# Substitutions in a nanobody against an NTF2 family protein

The target is a nuclear transport factor 2 (NTF2) family protein from Actinomycetota, or possibly one domain of it.

Target: MTVESTALQDQLDIMRLHHRYAWCLDHRDWSGLAGCFVDDAVVDYGTLGGDLVGAATVADFCRSVLEGLDASQHLIGNTMADVDGDEATATCYFQAQHVFVSDNGANTYLVAGTYTDQLRRVSDGWRIVRRTLTPMWRDGNAGVFAEAAARLAART

Starting nanobody: QVQLVETGGGLVQPGGSLRLSCAASGFTFKDVDFGWARQVPGKGLEWVSYIFRKGLTDYQDSVKGRFTISRDNAKSTVYLQMNSLKPEDTAVYYCATWGFIAGSGKPIHSWGQGTQVTVSS

Structure prediction before any mutation:
Amino acid sequence: MTVESTALQDQLDIMRLHHRYAWCLDHRDWSGLAGCFVDDAVVDYGTLGGDLVGAATVADFCRSVLEGLDASQHLIGNTMADVDGDEATATCYFQAQHVFVSDNGANTYLVAGTYTDQLRRVSDGWRIVRRTLTPMWRDGNAGVFAEAAARLAART
Amino acid sequence: QVQLVETGGGLVQPGGSLRLSCAASGFTFKDVDFGWARQVPGKGLEWVSYIFRKGLTDYQDSVKGRFTISRDNAKSTVYLQMNSLKPEDTAVYYCATWGFIAGSGKPIHSWGQGTQVTVSS
């Protein structure tokens, strides 16, 4: 394998990591979501969620926000990555739609922004070591999160 | 036991102001989000304002510029300052919270009992 071939593969693998993250969220695959991160990863959801430490904690947080929704869809695009050996930095845009159907206002809430990632190559691919979410704009009824949380709490 | 207690409702003239308070207890206040919803009798709830645990705010279009939500972590209290009130703001206003318990990831969700706001000449 040439240096040029490895560089192209790394770009593709990081893009697929971003896509796998979104897929896991929207299909409620919490173990797969945790597998996108190193075990001691740090995720800063900024003003939306604060700092989370640990892949399992990230998965638990995302479950608490998303599992009660009727649907979610995270679209990831514009991945740019700078690879340096077994470490990389990457940025991407996201748009995340959240749906809860009710009579209590609009049924959707969109959050749009960027992820800024520090990545590490592990034995079977790339993993997120640190992620920062920076919101850019949002639209809709954030009450969908409260409704989803109520639904999830009622199952216990 | 999670509890939310609203105060500050009442009767006010159009163009007037009220400040609602929501005192919270039974959980770690700084780790959860809050919002205000309102209900006209015989109609559904509508969310009017919310504040995330780190202070980000958002508002329904009909109250933007007139209502301001805030939180005081030291007093475990959420506020809704309502200015330039209109008759269509008449409703029972409910405080709500949601989030998860640190460590377990178990969701938190609770409503207050509500406080009546009446805007009438």

Both chains are numbered sequentially, without an antibody scheme. The binder's CDR2 meets target residues 47–50 and Arg138. Its CDR3 lies against two helical surfaces, one around target Phe61 and one spanning target Phe145 to Ala153. All structures and outcomes here are a model's predictions, plausible but never measured.

Each trial is compared with the baseline, the best design so far.

## Trial 1: D58T

Problem: Binder Asp58 forms a salt bridge with target Arg138. Would D58T make a poorer binder?

Solution: Yes, far poorer by prediction, with no reliable placement on the target. Threonine lacks the charge, which suggests the salt bridge matters.

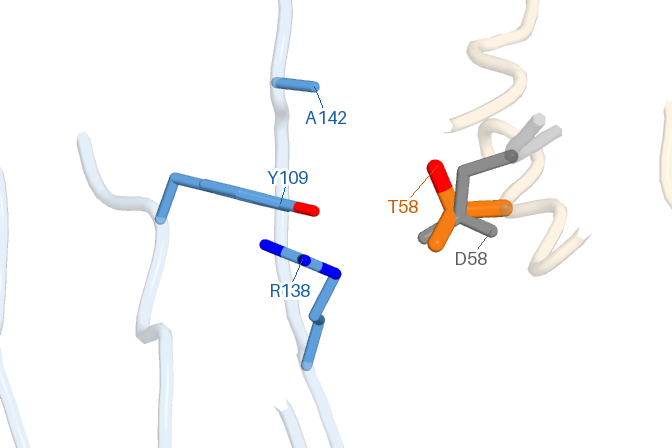
D58T near target Tyr109, Arg138 and Ala142, with the old side chain gray, the new one orange and target residues blue. Throughout, dashed lines are the polar contacts of just the one model drawn; a bond that most other predictions lack is treated as absent in the text.

## Trial 2: R53K+F100W

Problem: Binder Arg53 touches target Gly49, and binder Phe100 rests on target Phe61 and Ser64. Would R53K+F100W bind more weakly or more strongly?

Solution: Much more weakly, the model predicts, and no dependable complex emerges. Lysine has fewer hydrogen-bond donors and tryptophan needs more room; either could be responsible.

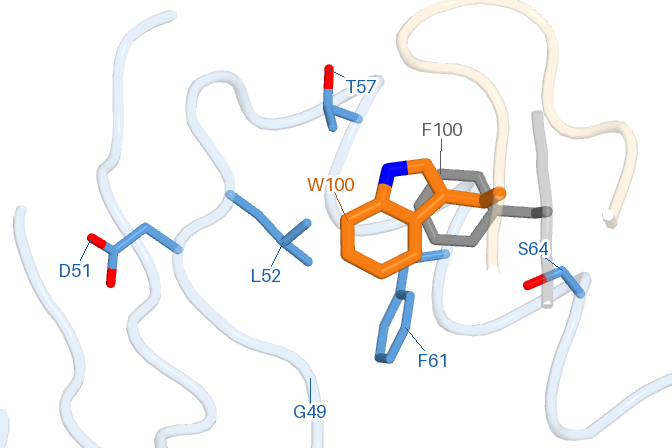
F100W near target Thr57, Phe61 and Ser64.

## Trial 3: K54G

Problem: Binder Lys54 lies against target Thr47 and Gly50. Would skipping K54G mean missing a better binder?

Solution: Yes, predicted binding is far better, and K54G enters the baseline. Gly54 only brushes target residues 46–50, but binder Gly55 and Leu56 gain backbone-to-backbone hydrogen bonds with target Thr47, and binder Phe52 reaches target Tyr109. Small, flexible glycine probably lets the two backbones pair.

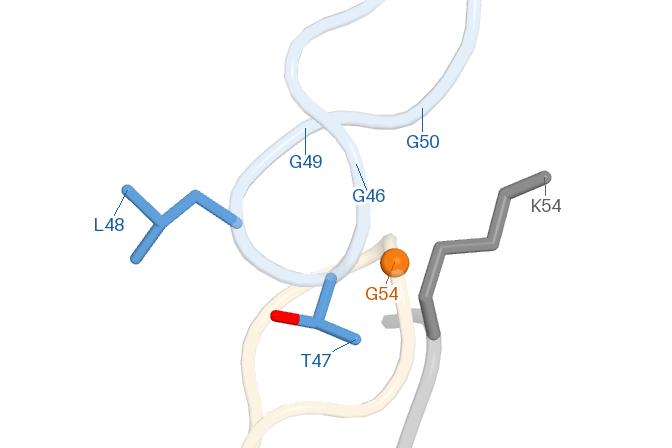
K54G beside target Gly46 through Gly50.

## Trial 4: G54H+F100M

Problem: Binder Gly54 skims target residues 46–50, while binder Phe100 contacts target Asp60, Phe61 and Ser64. Would G54H+F100M weaken binding?

Solution: Yes, predicted binding falls sharply. The backbone bonds to target Thr47 vanish, and Met100 misses target Ser64. Histidine may obstruct the pairing, though losing the ring at 100 could contribute.

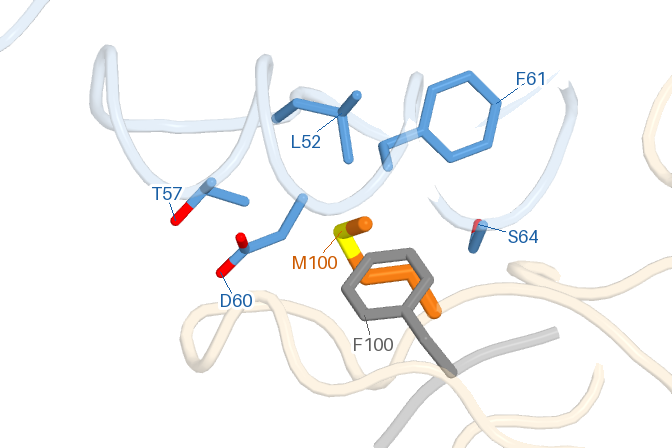
F100M near target Asp60, Phe61 and Ser64.

## Trial 5: F52I+R53M

Problem: Binder Phe52 touches target Leu48, Tyr109 and Phe145. Binder Arg53 contacts target Phe61 and hydrogen-bonds to target Gly49's backbone. Is F52I+R53M weaker or stronger?

Solution: Far weaker in the model, with no trustworthy fit. Isoleucine may underfill the hydrophobic patch, and methionine cannot replace arginine's hydrogen bond.

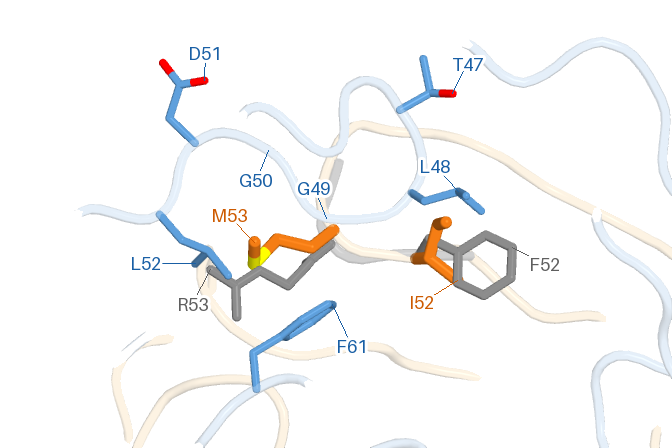
F52I+R53M overlaid on the baseline pose, near target Leu48, Gly49 and Phe61.

## Trial 6: G54D

Problem: Binder Gly54 grazes target residues 46–50. Would dropping G54D cost us a better binder?

Solution: No, predicted binding declines steeply and the placement becomes uncertain. Even a short side chain may crowd this spot, and a negative one suits nearby backbone carbonyls poorly.

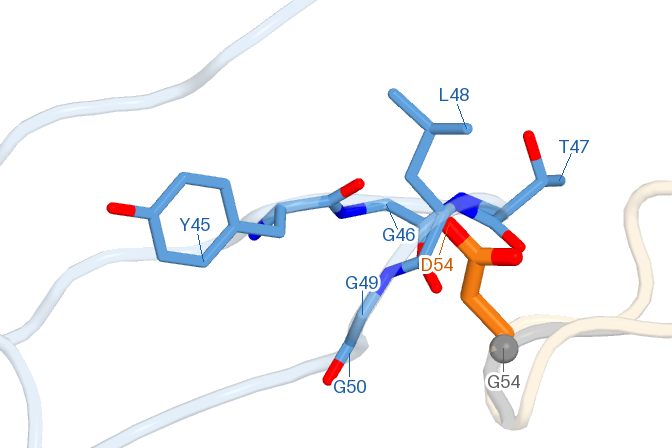
G54D overlaid on the baseline pose, beside target Tyr45 through Gly50.

## Trial 7: R53G+G54S

Problem: Binder Arg53 bonds to target Gly49's backbone, and binder Gly54 brushes the same stretch. Would R53G+G54S make a poorer binder?

Solution: Yes, much poorer by prediction, without a credible pose. Arginine's contacts are removed as a side chain appears at 54, so serine cannot be judged alone.

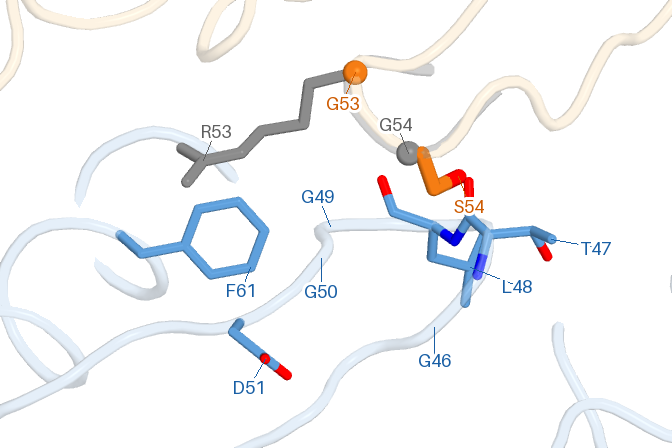
R53G+G54S overlaid on the baseline pose, near target Gly46 through Asp51 and Phe61.

## Trial 8: D58N+G99D

Problem: Binder Asp58 pairs with target Arg138 and hydrogen-bonds to target Tyr109; binder Gly99 grazes target Ser64. Is D58N+G99D weaker or stronger?

Solution: Much weaker, the model suggests, and it cannot place the binder reliably. Asparagine keeps aspartate's shape without its charge, while Asp99 may crowd CDR3.

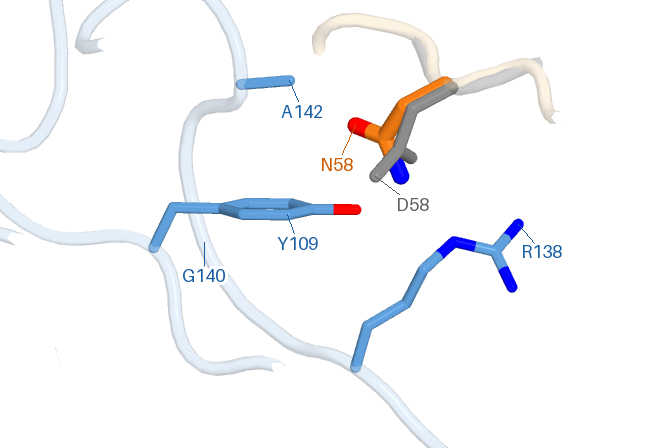
D58N overlaid on the baseline pose, near target Tyr109 and Arg138.

## Trial 9: R53W+D58N

Problem: Binder Arg53 engages target Gly49 and Phe61, and binder Asp58 engages target Tyr109 and Arg138. Would omitting R53W+D58N forfeit a better binder?

Solution: No, expected binding is far worse, with no convincing complex. Both charged side chains are replaced, and either loss could explain it.

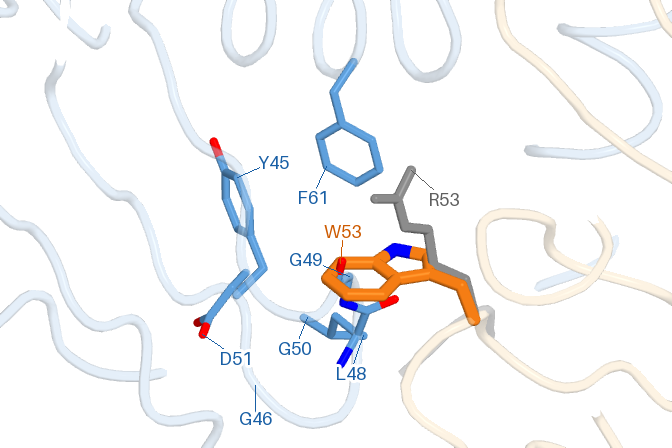
R53W overlaid on the baseline pose, near target Gly49, Asp51 and Phe61.

## Trial 10: A102V+P107D

Problem: Neither Ala102 nor Pro107 of the baseline touches the target steadily. Would A102V+P107D weaken binding?

Solution: No, predicted binding improves, and both join the baseline. Asp107 forms a salt bridge with target Arg63, Val102 grazes target Leu52 and Thr57, and binder Tyr50 and Gly54 gain hydrogen bonds to the target's backbone. The charge pair is a plausible cause, though it is not isolated.

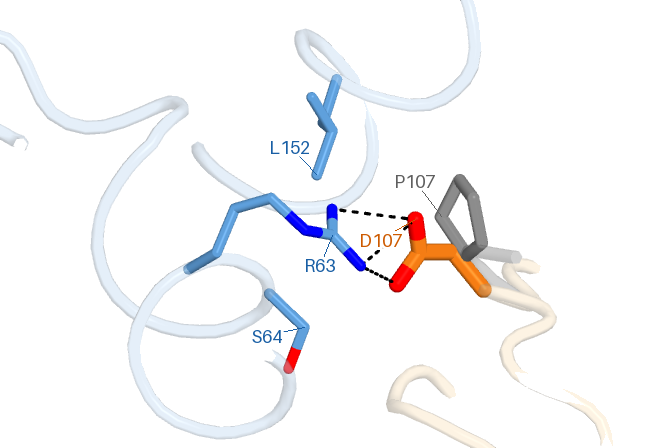
P107D near target Arg63, Ser64 and Leu152.

## Trial 11: R53G+G55N+D107Q

Problem: Binder Arg53 bonds to the backbone of target Gly49 and Asp51, binder Gly55 to that of target Thr47, and binder Asp107 pairs with target Arg63. Is R53G+G55N+D107Q weaker or stronger?

Solution: Far weaker by prediction, with the pose in doubt. Arginine's bonds and the salt bridge cannot survive, and asparagine may strain the CDR2 turn.

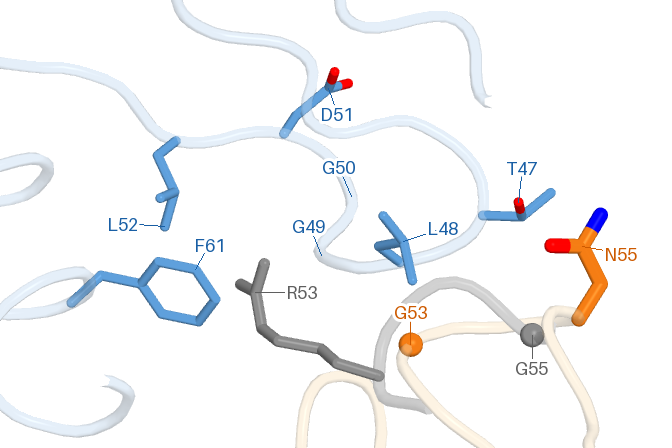
R53G+G55N overlaid on the baseline pose, near target Thr47, Gly49 and Asp51.

## Trial 12: Y50L+L56I+D107A

Problem: Binder Tyr50 hydrogen-bonds to target Asn141 and Gly143, binder Leu56 touches target Thr47, Leu48 and Arg138, and binder Asp107 pairs with target Arg63. Would skipping Y50L+L56I+D107A mean missing a better binder?

Solution: No, modelled binding declines. Ile56 preserves leucine's contacts, but Leu50 loses the hydrogen bonds and Ala107 the salt bridge. These polar losses are the likelier cause.

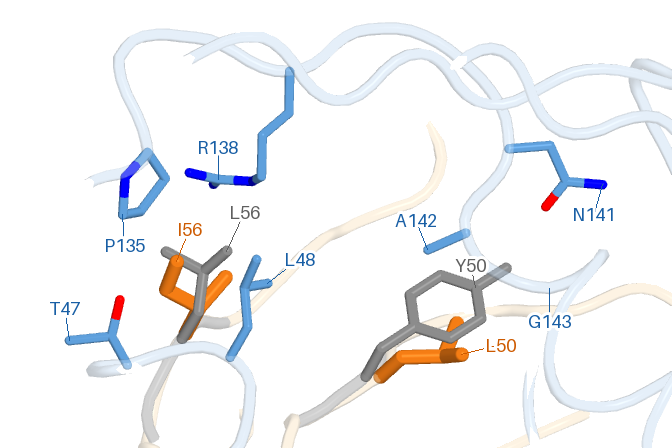
Y50L+L56I near target Thr47, Arg138, Asn141 and Gly143.

## Trial 13: F100Y+G103S+H109F

Problem: Binder Phe100 rests on target Asp60, Phe61 and Ser64, and binder His109 on target Ala149, Ala150 and Ala153. Binder Gly103 has no steady contact. Would F100Y+G103S+H109F make a poorer binder?

Solution: No, a better one by prediction, and all three enter the baseline. Tyr100 keeps the ring's contacts and adds a hydrogen bond to target Asp60. Phe109 covers target Ala146, Ala149 and Ala150, a surface suited to a nonpolar ring. Either may help; Ser103 makes no lasting contact.

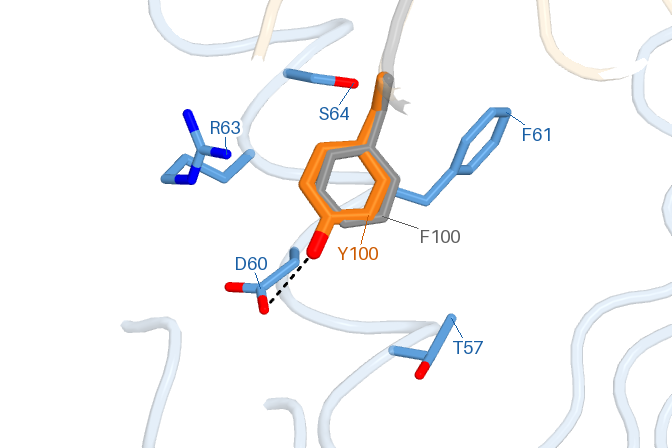
F100Y near target Asp60, Phe61 and Ser64.

## Trial 14: T57A+F109Y

Problem: Binder Thr57 makes a backbone hydrogen bond with target Arg138, and binder Phe109 covers the target's alanines. Is T57A+F109Y weaker or stronger?

Solution: Probably neither; the predictions are roughly equal, so the baseline stays. Ala57 keeps the backbone bond, and the binder's Tyr109 shifts from target Ala146 toward Ala153. Both essential features, backbone and ring, appear preserved.

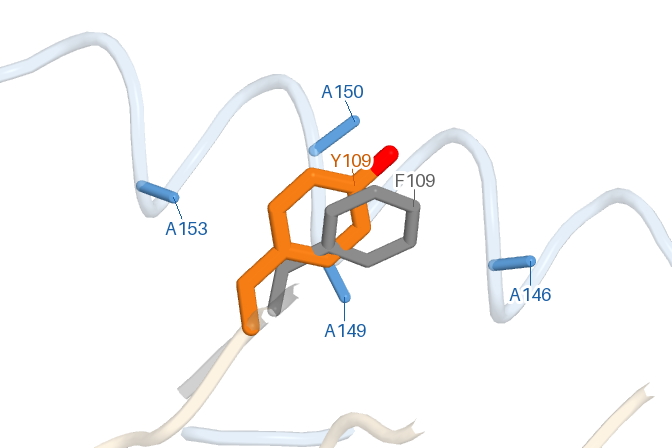
F109Y near target Ala146, Ala149, Ala150 and Ala153.

## Trial 15: T57I+D58N

Problem: Binder Thr57 and Asp58 both hold target Arg138, and Asp58 also bonds to target Tyr109. Would dropping T57I+D58N cost us a better binder?

Solution: No, predicted binding is worse. Ile57 has no steady contact, and Asn58 bonds to target Ala142's backbone instead. That bond apparently cannot replace the hold on Arg138.

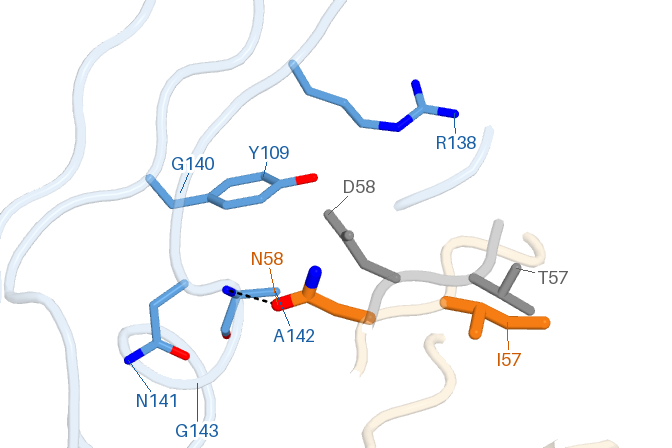
T57I+D58N near target Tyr109, Arg138 and Ala142.

## Trial 16: G54K

Problem: Binder Gly54 lightly touches target residues 46–50. Would G54K, restoring the original lysine, weaken binding?

Solution: Yes, the model predicts a decline. Lys54 contacts target Gly46, Thr47 and Gly50, but binder Gly55 and Leu56 lose their backbone bonds to Thr47. Backbone pairing seems worth more than side-chain contact here.

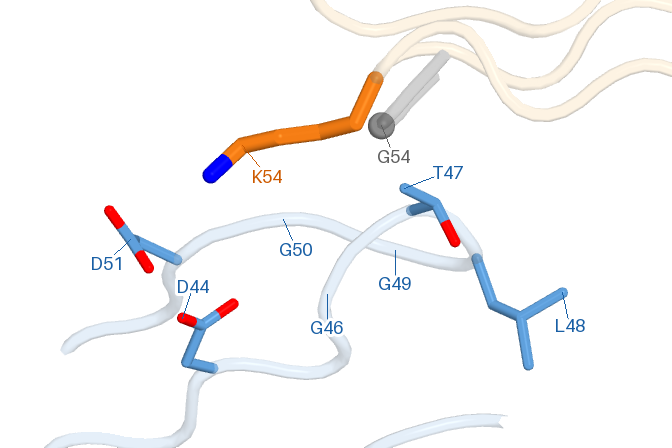
G54K near target Gly46, Thr47 and Gly50.

## Trial 17: L56Y

Problem: Binder Leu56 pairs with target Thr47's backbone and touches target Leu48 and Arg138. Is L56Y weaker or stronger?

Solution: About equal by prediction, so leucine stays. Tyr56 keeps those contacts and hydrogen-bonds to target Tyr109, but binder Asp58 loses its own bond to that residue. Gains and losses may cancel.

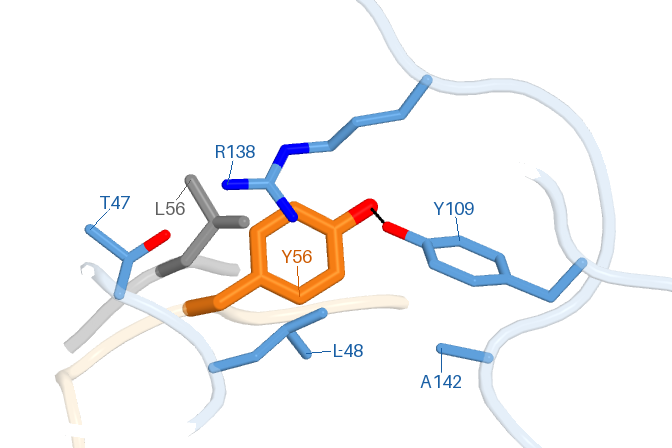
L56Y near target Thr47, Leu48, Tyr109 and Arg138.

## Trial 18: G54K+W98F+Y100F

Problem: Binder Gly54 skims target residues 46–50, binder Trp98 rests on target Phe145, Ala146 and Ala149, and binder Tyr100 bonds to target Asp60. Would omitting G54K+W98F+Y100F forfeit a better binder?

Solution: No, expected binding is far worse. The Thr47 pairing and the Asp60 bond disappear, although Phe98 touches the same residues as tryptophan. The drop exceeds that of G54K alone, suggesting that one or both smaller aromatics add a cost.

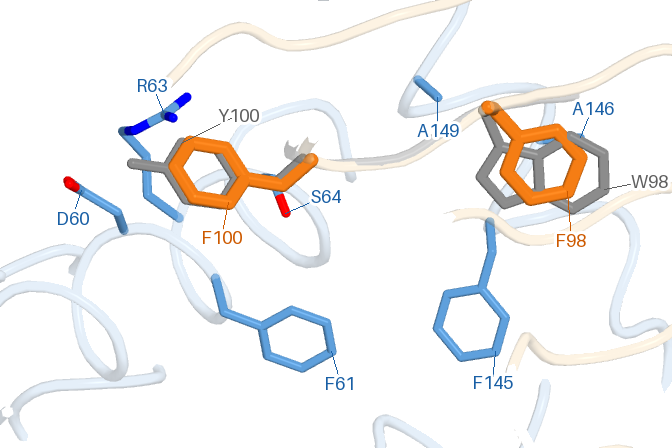
W98F+Y100F near target Asp60, Phe61, Phe145 and Ala149.

## What this target wants from a binder

The best design is the trial 13 baseline, K54G+F100Y+A102V+G103S+P107D+H109F. It is predicted to bind far better than the start, with a confidently modelled interface.

Final nanobody: QVQLVETGGGLVQPGGSLRLSCAASGFTFKDVDFGWARQVPGKGLEWVSYIFRGGLTDYQDSVKGRFTISRDNAKSTVYLQMNSLKPEDTAVYYCATWGYIVSSGKDIFSWGQGTQVTVSS

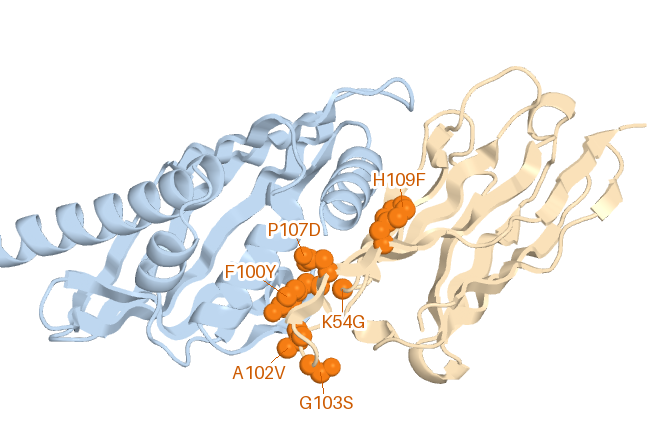
The whole final complex, target pale blue and binder pale orange, with side chains that differ from the start as orange spheres.

In CDR2, the predictions favor glycine at binder position 54, which appears to let binder residues 55 and 56 pair with target Thr47's backbone, and aspartate at 58, facing target Arg138. They also favor keeping binder Tyr50 beside target Asn141, Phe52 against target Leu48 and Phe145, and Arg53 at target Gly49, although these three change only alongside other substitutions. Binder position 56 accepts leucine or tyrosine, and 57 seems to contribute through its backbone.

In CDR3, the predictions favor tyrosine at binder position 100 for target Asp60 and Phe61, aspartate at 107 for target Arg63, and aromatic rings at 98 and 109 over the alanine-rich helix. That evidence also comes from combined substitutions. Framework Trp47 touches the same helix but is never varied.

The predictions argue most clearly against adding a side chain at binder position 54 or removing the charge at 58, and every variant that replaces binder Arg53 also fares far worse.